# Designing a minibinder against a bacterial deaminase-reductase domain protein

The target is a bacterial bifunctional deaminase-reductase C-terminal domain-containing protein.

Target sequence: MGKVVSALSMSLDGFVADEHDGVAELIGWYQNGDVEITSADPRWTFHVTEASAVFLRAALAGVGALICGRRLFDLTNGWNGRHPAGCSIFVVSHSLPTGWPRDDVPVTFYPDAMAALDAAQAEAGDKTVAVSTPTITRQYLDAGLLDELTVSLVPVLLGEGTRFFGSLTVAPIRLTGPEVIEGRGVTHLTYRVLR

Starting binder: SKEDYEEALKIVERILEKFRKKFKEKGMNEEPFKFVERNLEGVLERMERRGEPLEDFLKRLKKDVKFFIMLYGLEDDEDEIFR

This is the structural model for those sequences.
């Protein structure tokens, strides 16, 4: 059974979105280099440094399922049904968004994070299950179900916004690592979660 | 400056109008446009608060707009959006 991982770009002071729900300060590294990476959806083409290409290629190739919350689904319009990792998308939501589900895309909806995880693990097999939402990441951390955390750390202080690591009920949670890849305007830090 | 901010505001308003039109043509829900709108308004607010020169603001704005173009599959419309 593959590992369950969470990976997000984050400010030095711990935010994954600013006070306007914006990510502009955190995502520059996707387009600040000369290495072209075409994702599973050709409309998503990245231009990264060689160091970040090592990270990004591994991240995209190894993912067999993506779990996200309703908010991220709404903001991305479900990646129009095609995530750059080329995998099925498992959305945690208490209700269906308008115009969903759609028959022609691998996007499915689940009432809670545990139901989503069961389905995503069945789909991924030995591949990675990626979690793209902080609140769901925290639920899996609290339940001892998250195996890895990656922080793409950007040298910015946002001051307020959406925290990656809000209130945890079982803190402290200890980590080993990090494995470090230094990019341009980002440091990719991968930690394993100790149980 | 006041002149820099007024020019930045005009540019952002034009870009937002282009996104609104494209999202309407694609039949998209309101949340994607609201997301773009809040982000670009936030970039303007930071420019005004920090007294950022127009040239520096435009470099940051271009990166942000390119992200949204990629996010919503609007690469074929990039020239129109930036016009």
């Amino acid at each position: 059974m593959g590992k369950v991982v969470s990976a997000l770009s984050m400010s030095l002071d711990g935010f994954v979105a600013d006070e306007h729900d914006g990510v502009a300060e955190l995502i520059g590294w996707y387009q600040n280099g000369d290495v072209e990476i075409t994702s599973a959806d050709p409309r998503w083409t990245f231009h990264v440094t060689e160091a970040s290409a090592v990270f990004l290629r591994a991240a995209l190739a190894g993912v067999g399922a993506l779990i996200c919350g309703r908010r991220l689904f709404d903001l991305t319009n479900g990646w129009n049904g095609r995530h750059p990792a080329g995998c099925s998308i498992f959305v945690v939501s208490h209700s269906l968004p308008t115009g969903w589900p759609r028959d022609d895309v691998p996007v499915t909806f689940y009432p809670d994070a545990m139901a989503a995880l069961d389905a995503a693990q069945a789909e991924a097999g030995d591949k990675t299950v990626a979690v793209s939402t902080p609140t769901i990441t925290r639920q899996y951390l609290d339940a001892g179900l998250l195996d890895e955390l990656t922080v793409s750390l950007v040298p910015v202080l946002l001051g307020e916004g959406t925290r990656f690591f809000g209130s945890l009920t079982v803190a402290p949670i200890r980590l080993t690592g990090p494995e470090v890849i230094e990019g341009r305007g980002v440091t990719h830090l991968t930690y394993r979660v100790l149980r | 400056s006041k002149e820099d901010y007024e020019e930045a505001l005009k540019i952002v308003e034009r870009i937002l109008e282009k996104f609104r039109k494209k999202f309407k043509e694609k039949g998209m829900n309101e949340e994607p446009f609201k997301f773009v709108e809040r982000n670009l308004e936030g970039v303007l607010e930071r420019m005004e608060r920090r007294g950022e020169p127009l040239e520096d603001f435009l470099k940051r704005l271009k990166k942000d707009v390119k992200f949204f173009i990629m996010l919503y599959g609007l690469e074929d419309d990039e020239d129109e959006i930036f016009r």

All structures and binding effects here are computed, not measured, and reflect how a prediction model judges each interface.

## 1. Position 28

Which better describes the methionine 28 to isoleucine variant: a stronger predicted binder than the starting design, or a weaker one? Neither; it is about equivalent. Both side chains rest against the target's Asn77 from a binder loop, so either greasy residue seems adequate. Hydrogen bonds to the target's His20 and Val23 disappear elsewhere without evident cost. The starting design remains the incumbent, the best so far.

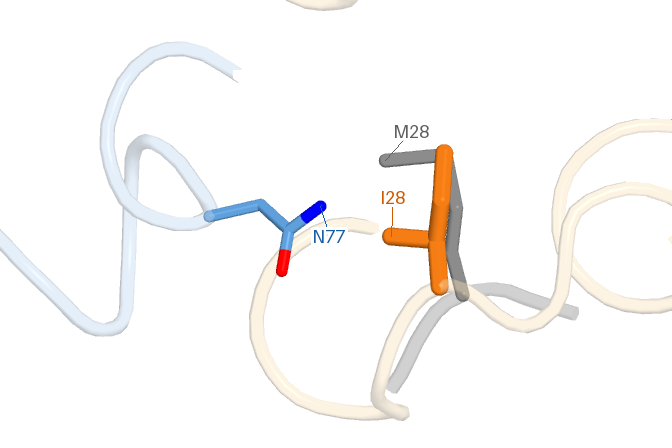
Methionine 28 to isoleucine beside the target's Asn77, with the old side chain gray, the new one orange and target residues blue. In every panel, a dashed line is a polar contact in that particular model; the text goes by what most predictions agree on, which may be fewer bonds.

## 2. Position 67

Is phenylalanine 67 to leucine harmful or helpful to predicted binding? Neither, apparently. In the binder's third helix, the ring lies against the target's Val23 and Ile27. Leucine keeps Ile27 and trades Val23 for Gly28 and Gln31, suggesting that this patch accepts a hydrophobic side chain without a ring. Phe67 stays.

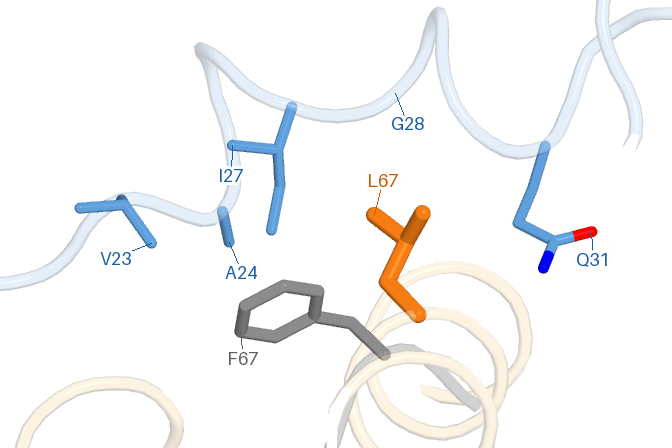
Phenylalanine 67 to leucine near the target's Val23, Ile27, Gly28 and Gln31.

## 3. Position 32

True or false: the proline 32 to serine variant is predicted to outperform the incumbent. False, the two roughly tie. Proline, in the binder's second helix, only grazes the target's Asp74, Leu75 and Asn77. Serine can donate hydrogen bonds and engages the backbone of Asp74 and Leu75, but losses at the target's His20 and Ala24 may offset that. Pro32 stays.

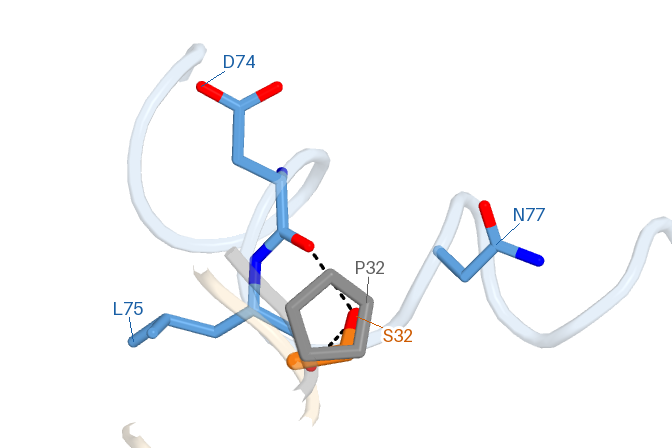
Proline 32 to serine near the target's Asp74, Leu75 and Asn77.

## 4. Position 32

If proline 32 to asparagine were made, would predicted binding suffer? No, it would hold steady. Asparagine forms the same backbone hydrogen bonds as serine, while contacts with the target's His20 and Gly22 lapse. Added hydrogen bonds do not guarantee a gain, and the incumbent stands.

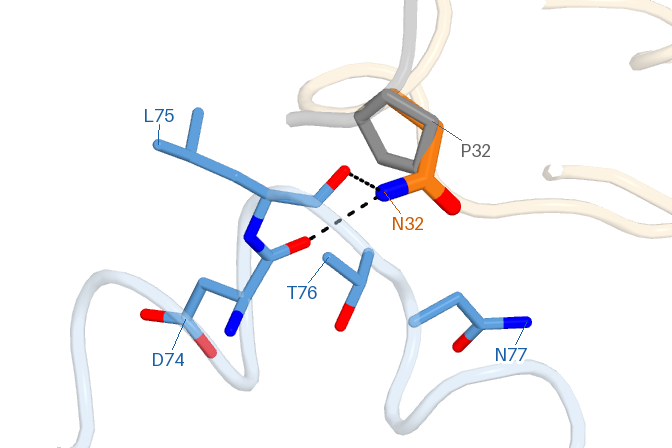
Proline 32 to asparagine near the target's Asp74, Leu75 and Asn77.

## 5. Position 31

What is the expected affinity change for the glutamate 31 to threonine variant? A decrease. Glutamate, in the second helix, lies against the target's Asp74. With threonine, the model cannot place the binder reliably, so there are no new contacts to read. Glutamate's reach or its charge, near the target's Arg71, may matter. Glu31 stays.

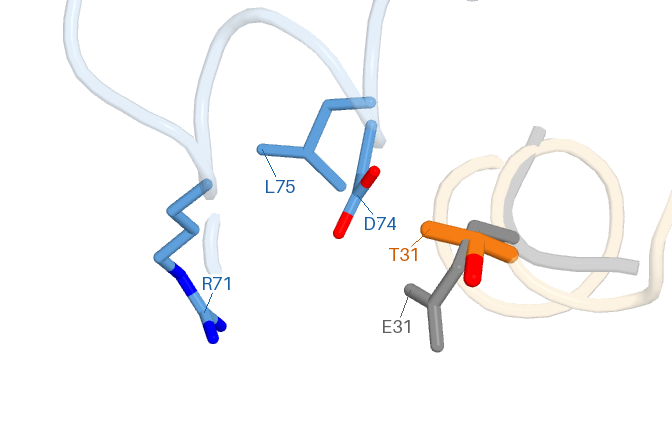
Glutamate 31 to threonine near the target's Arg71, Asp74 and Leu75.

## 6. Position 71

Can you tell how predicted binding shifts, if at all, with leucine 71 to arginine? It shifts downward. This third-helix leucine presses against the target's Trp44, and the variant has no dependable docking position. A long, charged side chain probably fits this hydrophobic spot poorly. Leu71 stays.

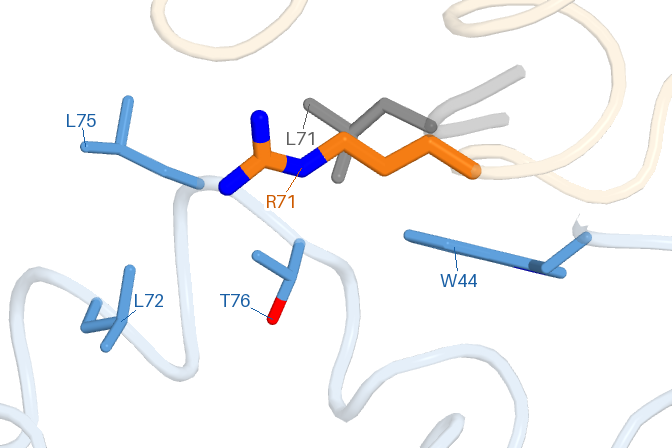
Leucine 71 to arginine near the target's Trp44, Leu75 and Thr76.

## 7. Position 70

Is the methionine 70 to asparagine variant a stronger predicted binder than the incumbent, or a weaker one? A stronger one. Methionine, in the third helix, leans on the target's Trp44 and Phe46. Asparagine instead hydrogen-bonds to the backbone of the target's Arg43, and a short amide may suit the exposed backbone beside this strand. The binder's Asn29, Phe35 and Arg38 also gain contacts. This variant becomes the incumbent.

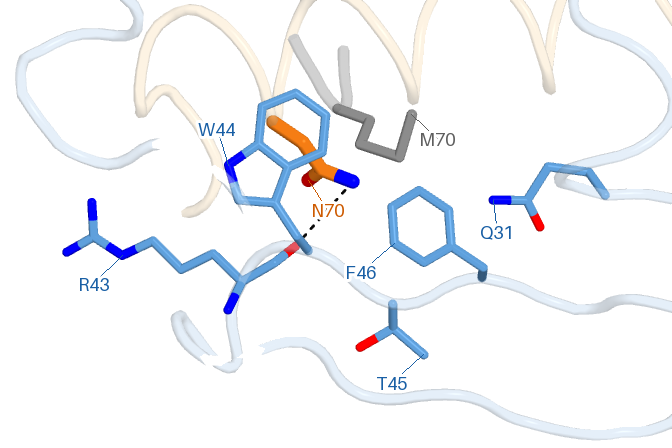
Methionine 70 to asparagine near the target's Arg43, Trp44 and Phe46.

## 8. Positions 28 and 83

Are methionine 28 to isoleucine and arginine 83 to serine together harmful or helpful? Harmful, the prediction suggests. Met28 touches the target's Asn77, the terminal Arg83 has no lasting target contact, and the variant's placement is uncertain. Isoleucine was tolerated earlier, but before Asn70 arrived, so neither mutation can be singled out. Both are dropped.

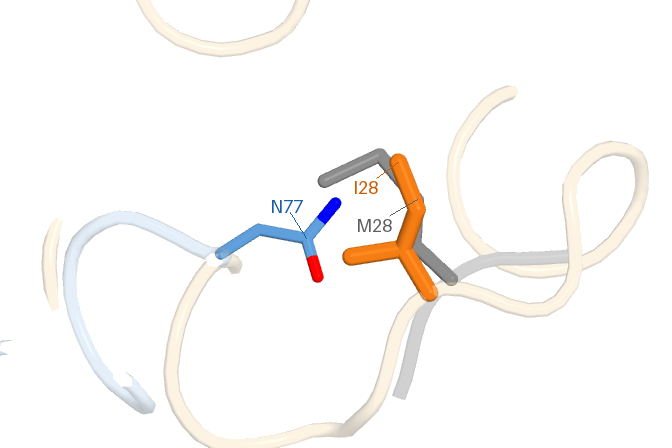
Methionine 28 to isoleucine beside the target's Asn77.

## 9. Positions 38 and 46

True or false: arginine 38 to phenylalanine with arginine 46 to valine is predicted to beat the incumbent. False, it underperforms. Both arginines sit in the second helix. Arg38 forms a salt bridge with the target's Asp21, despite the like charge of the target's Arg71 nearby, and Arg46 pairs with the target's Asp18 and Glu25. The variant yields no trustworthy arrangement, plausibly because hydrophobic residues cannot pair with these acids. Both arginines stay.

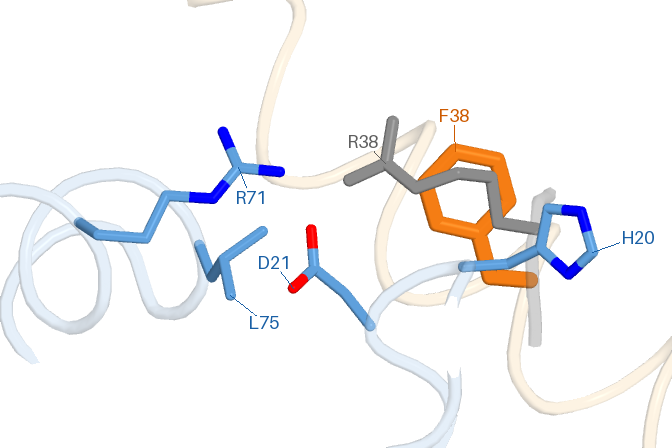
Arginine 38 to phenylalanine near the target's His20, Asp21 and Arg71.

## 10. Positions 46 and 73

If arginine 46 to alanine and glycine 73 to phenylalanine were made, would modelled binding suffer? Yes, it would. Alanine gives up the salt bridges to the target's Asp18 and Glu25, though the binder's Arg49 picks up Glu25. In the loop after the third helix, phenylalanine only brushes the target near Arg43, much as glycine does. Lost charge pairing or lost loop flexibility could be responsible, and neither mutation is kept.

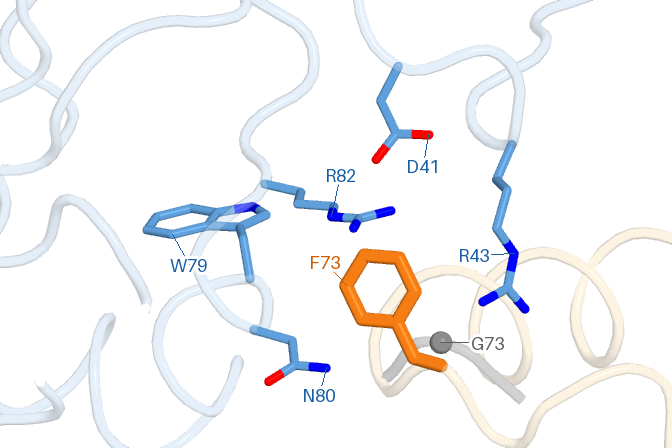
Glycine 73 to phenylalanine near the target's Arg43, Asn80 and Arg82.

## 11. Position 35

What affinity change is expected for phenylalanine 35 to tryptophan? None to speak of. Both rings, in the second helix, lie against the target's Asp21 and Leu75. Tryptophan, whose ring NH is a donor, adds a hydrogen bond to the Asp21 backbone, yet no other gain follows. The incumbent stands.

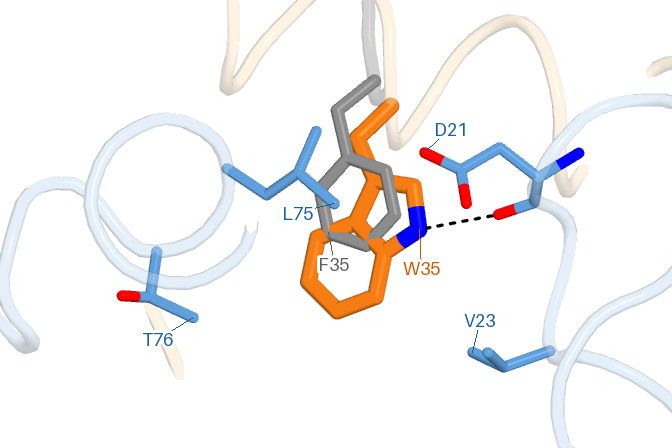
Phenylalanine 35 to tryptophan near the target's Asp21, Val23 and Leu75.

## 12. Positions 32 and 64

How does predicted binding shift, if at all, with proline 32 to serine and aspartate 64 to valine? It shifts upward. Serine hydrogen-bonds to the backbone of the target's Leu75. In the third helix, valine settles against the target's Ala24, which aspartate hardly reaches, a plausible nonpolar match. The binder also repositions, and its Phe35 trades the target's Asp21 for Val23. Serine alone tied on an earlier design and valine is untested alone, so the pair shares the credit. This variant becomes the incumbent.

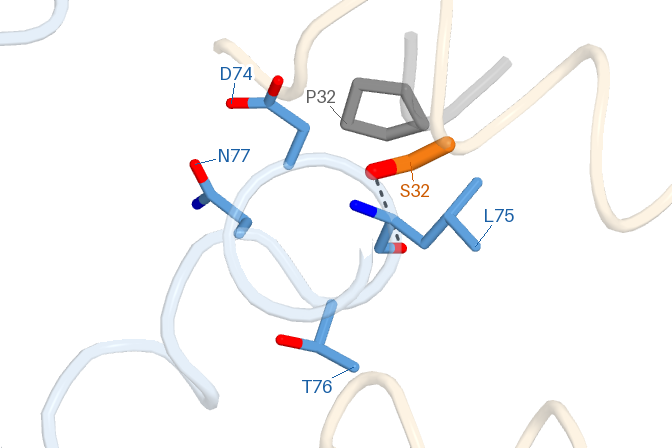
Proline 32 to serine near the target's Asp74, Leu75 and Asn77.

## 13. Position 46

Which better describes the arginine 46 to lysine variant: a stronger predicted binder than the incumbent, or a weaker one? A weaker one. Both residues touch the target's Glu25 and form a salt bridge with it, so the contacts do not explain the drop. Arginine's broader charged group may offer better geometry. Arg46 stays.

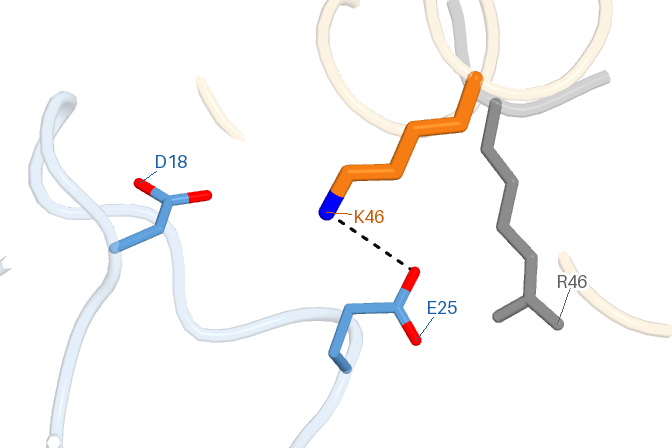
Arginine 46 to lysine near the target's Asp18 and Glu25.

## 14. Position 35

Is phenylalanine 35 to methionine harmful or helpful to predicted binding? Very harmful, apparently. Methionine keeps the target's Leu75 but exchanges Val23 for Asp21, and the binder even gains contacts elsewhere. That hardly accounts for so large a fall, but a flexible chain may fill this site less well than a flat, rigid ring. Phe35 stays.

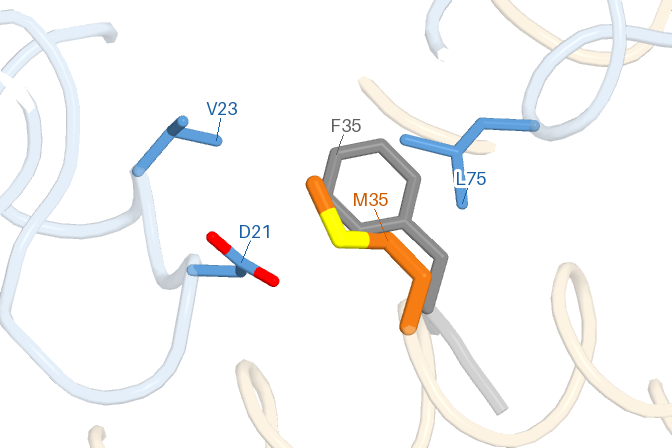
Phenylalanine 35 to methionine near the target's Asp21, Val23 and Leu75.

## 15. Position 35

True or false: on the present incumbent, phenylalanine 35 to tryptophan is predicted to improve binding. True, it does. Tryptophan keeps phenylalanine's contacts with the target's Val23 and Leu75, adds Asp21 and hydrogen-bonds to its backbone. The binder's Asn29 and Ser32 gain hydrogen bonds to the target's Asn77, although a salt bridge to the target's Arg43 is lost. This mutation tied before Ser32 and Val64 arrived, so the repositioned binder may be what lets the larger ring span all three residues. The mutation is kept.

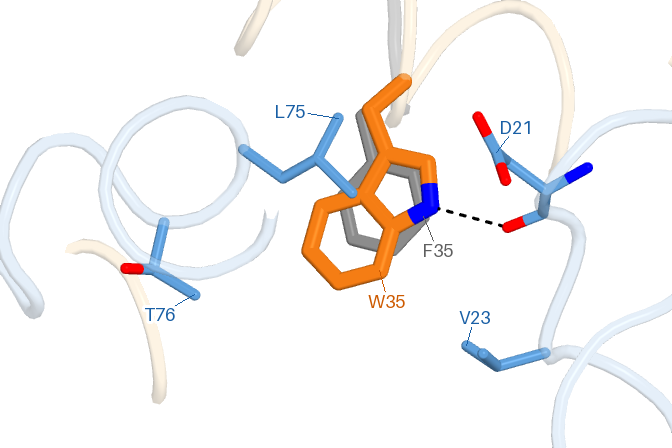
Phenylalanine 35 to tryptophan near the target's Asp21, Val23 and Leu75.

## What the predictions favor

The best design carries Ser32, Trp35, Val64 and Asn70. Its modelled interface is confident, and it is predicted to bind far better than the start.

Final binder: SKEDYEEALKIVERILEKFRKKFKEKGMNEESFKWVERNLEGVLERMERRGEPLEDFLKRLKKVVKFFINLYGLEDDEDEIFR

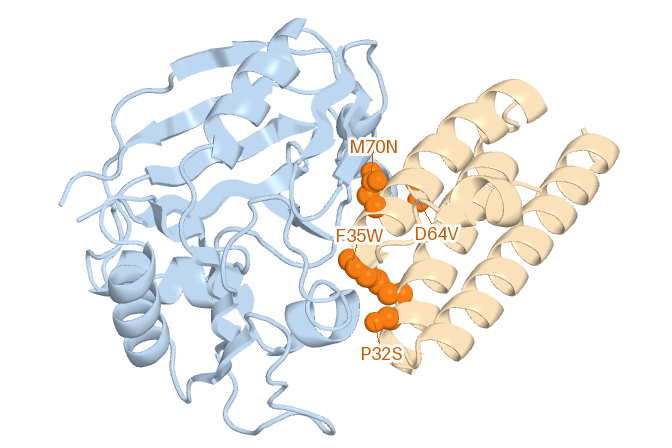
The final complex, with the target pale blue, the binder pale orange and the side chains that differ from the start as orange spheres.

On the binder's second helix, the predictions favor an aromatic ring at 35, here tryptophan, spanning the target's Asp21, Val23 and Leu75. Ser32, which helps alongside Val64, bonds to the target's backbone at Asp74, Leu75 and Asn77. The binder's Glu31 ends up paired with the target's Arg71, its Arg46 with Glu25, and its Arg38 bonded to the His20 backbone.

On the third helix, they favor hydrophobic residues at 64, 67 and 71, facing the target's Ala24, Ile27 and Trp44 respectively. Position 70 prefers asparagine to methionine, and in the final model it bonds to the backbone of the target's Thr45.

They argue against methionine at 35, arginine at 71, threonine at 31 and lysine at 46, and, less cleanly, against hydrophobic replacements for Arg38 and Arg46. A mutation that ties is worth revisiting once the binder sits differently on the target.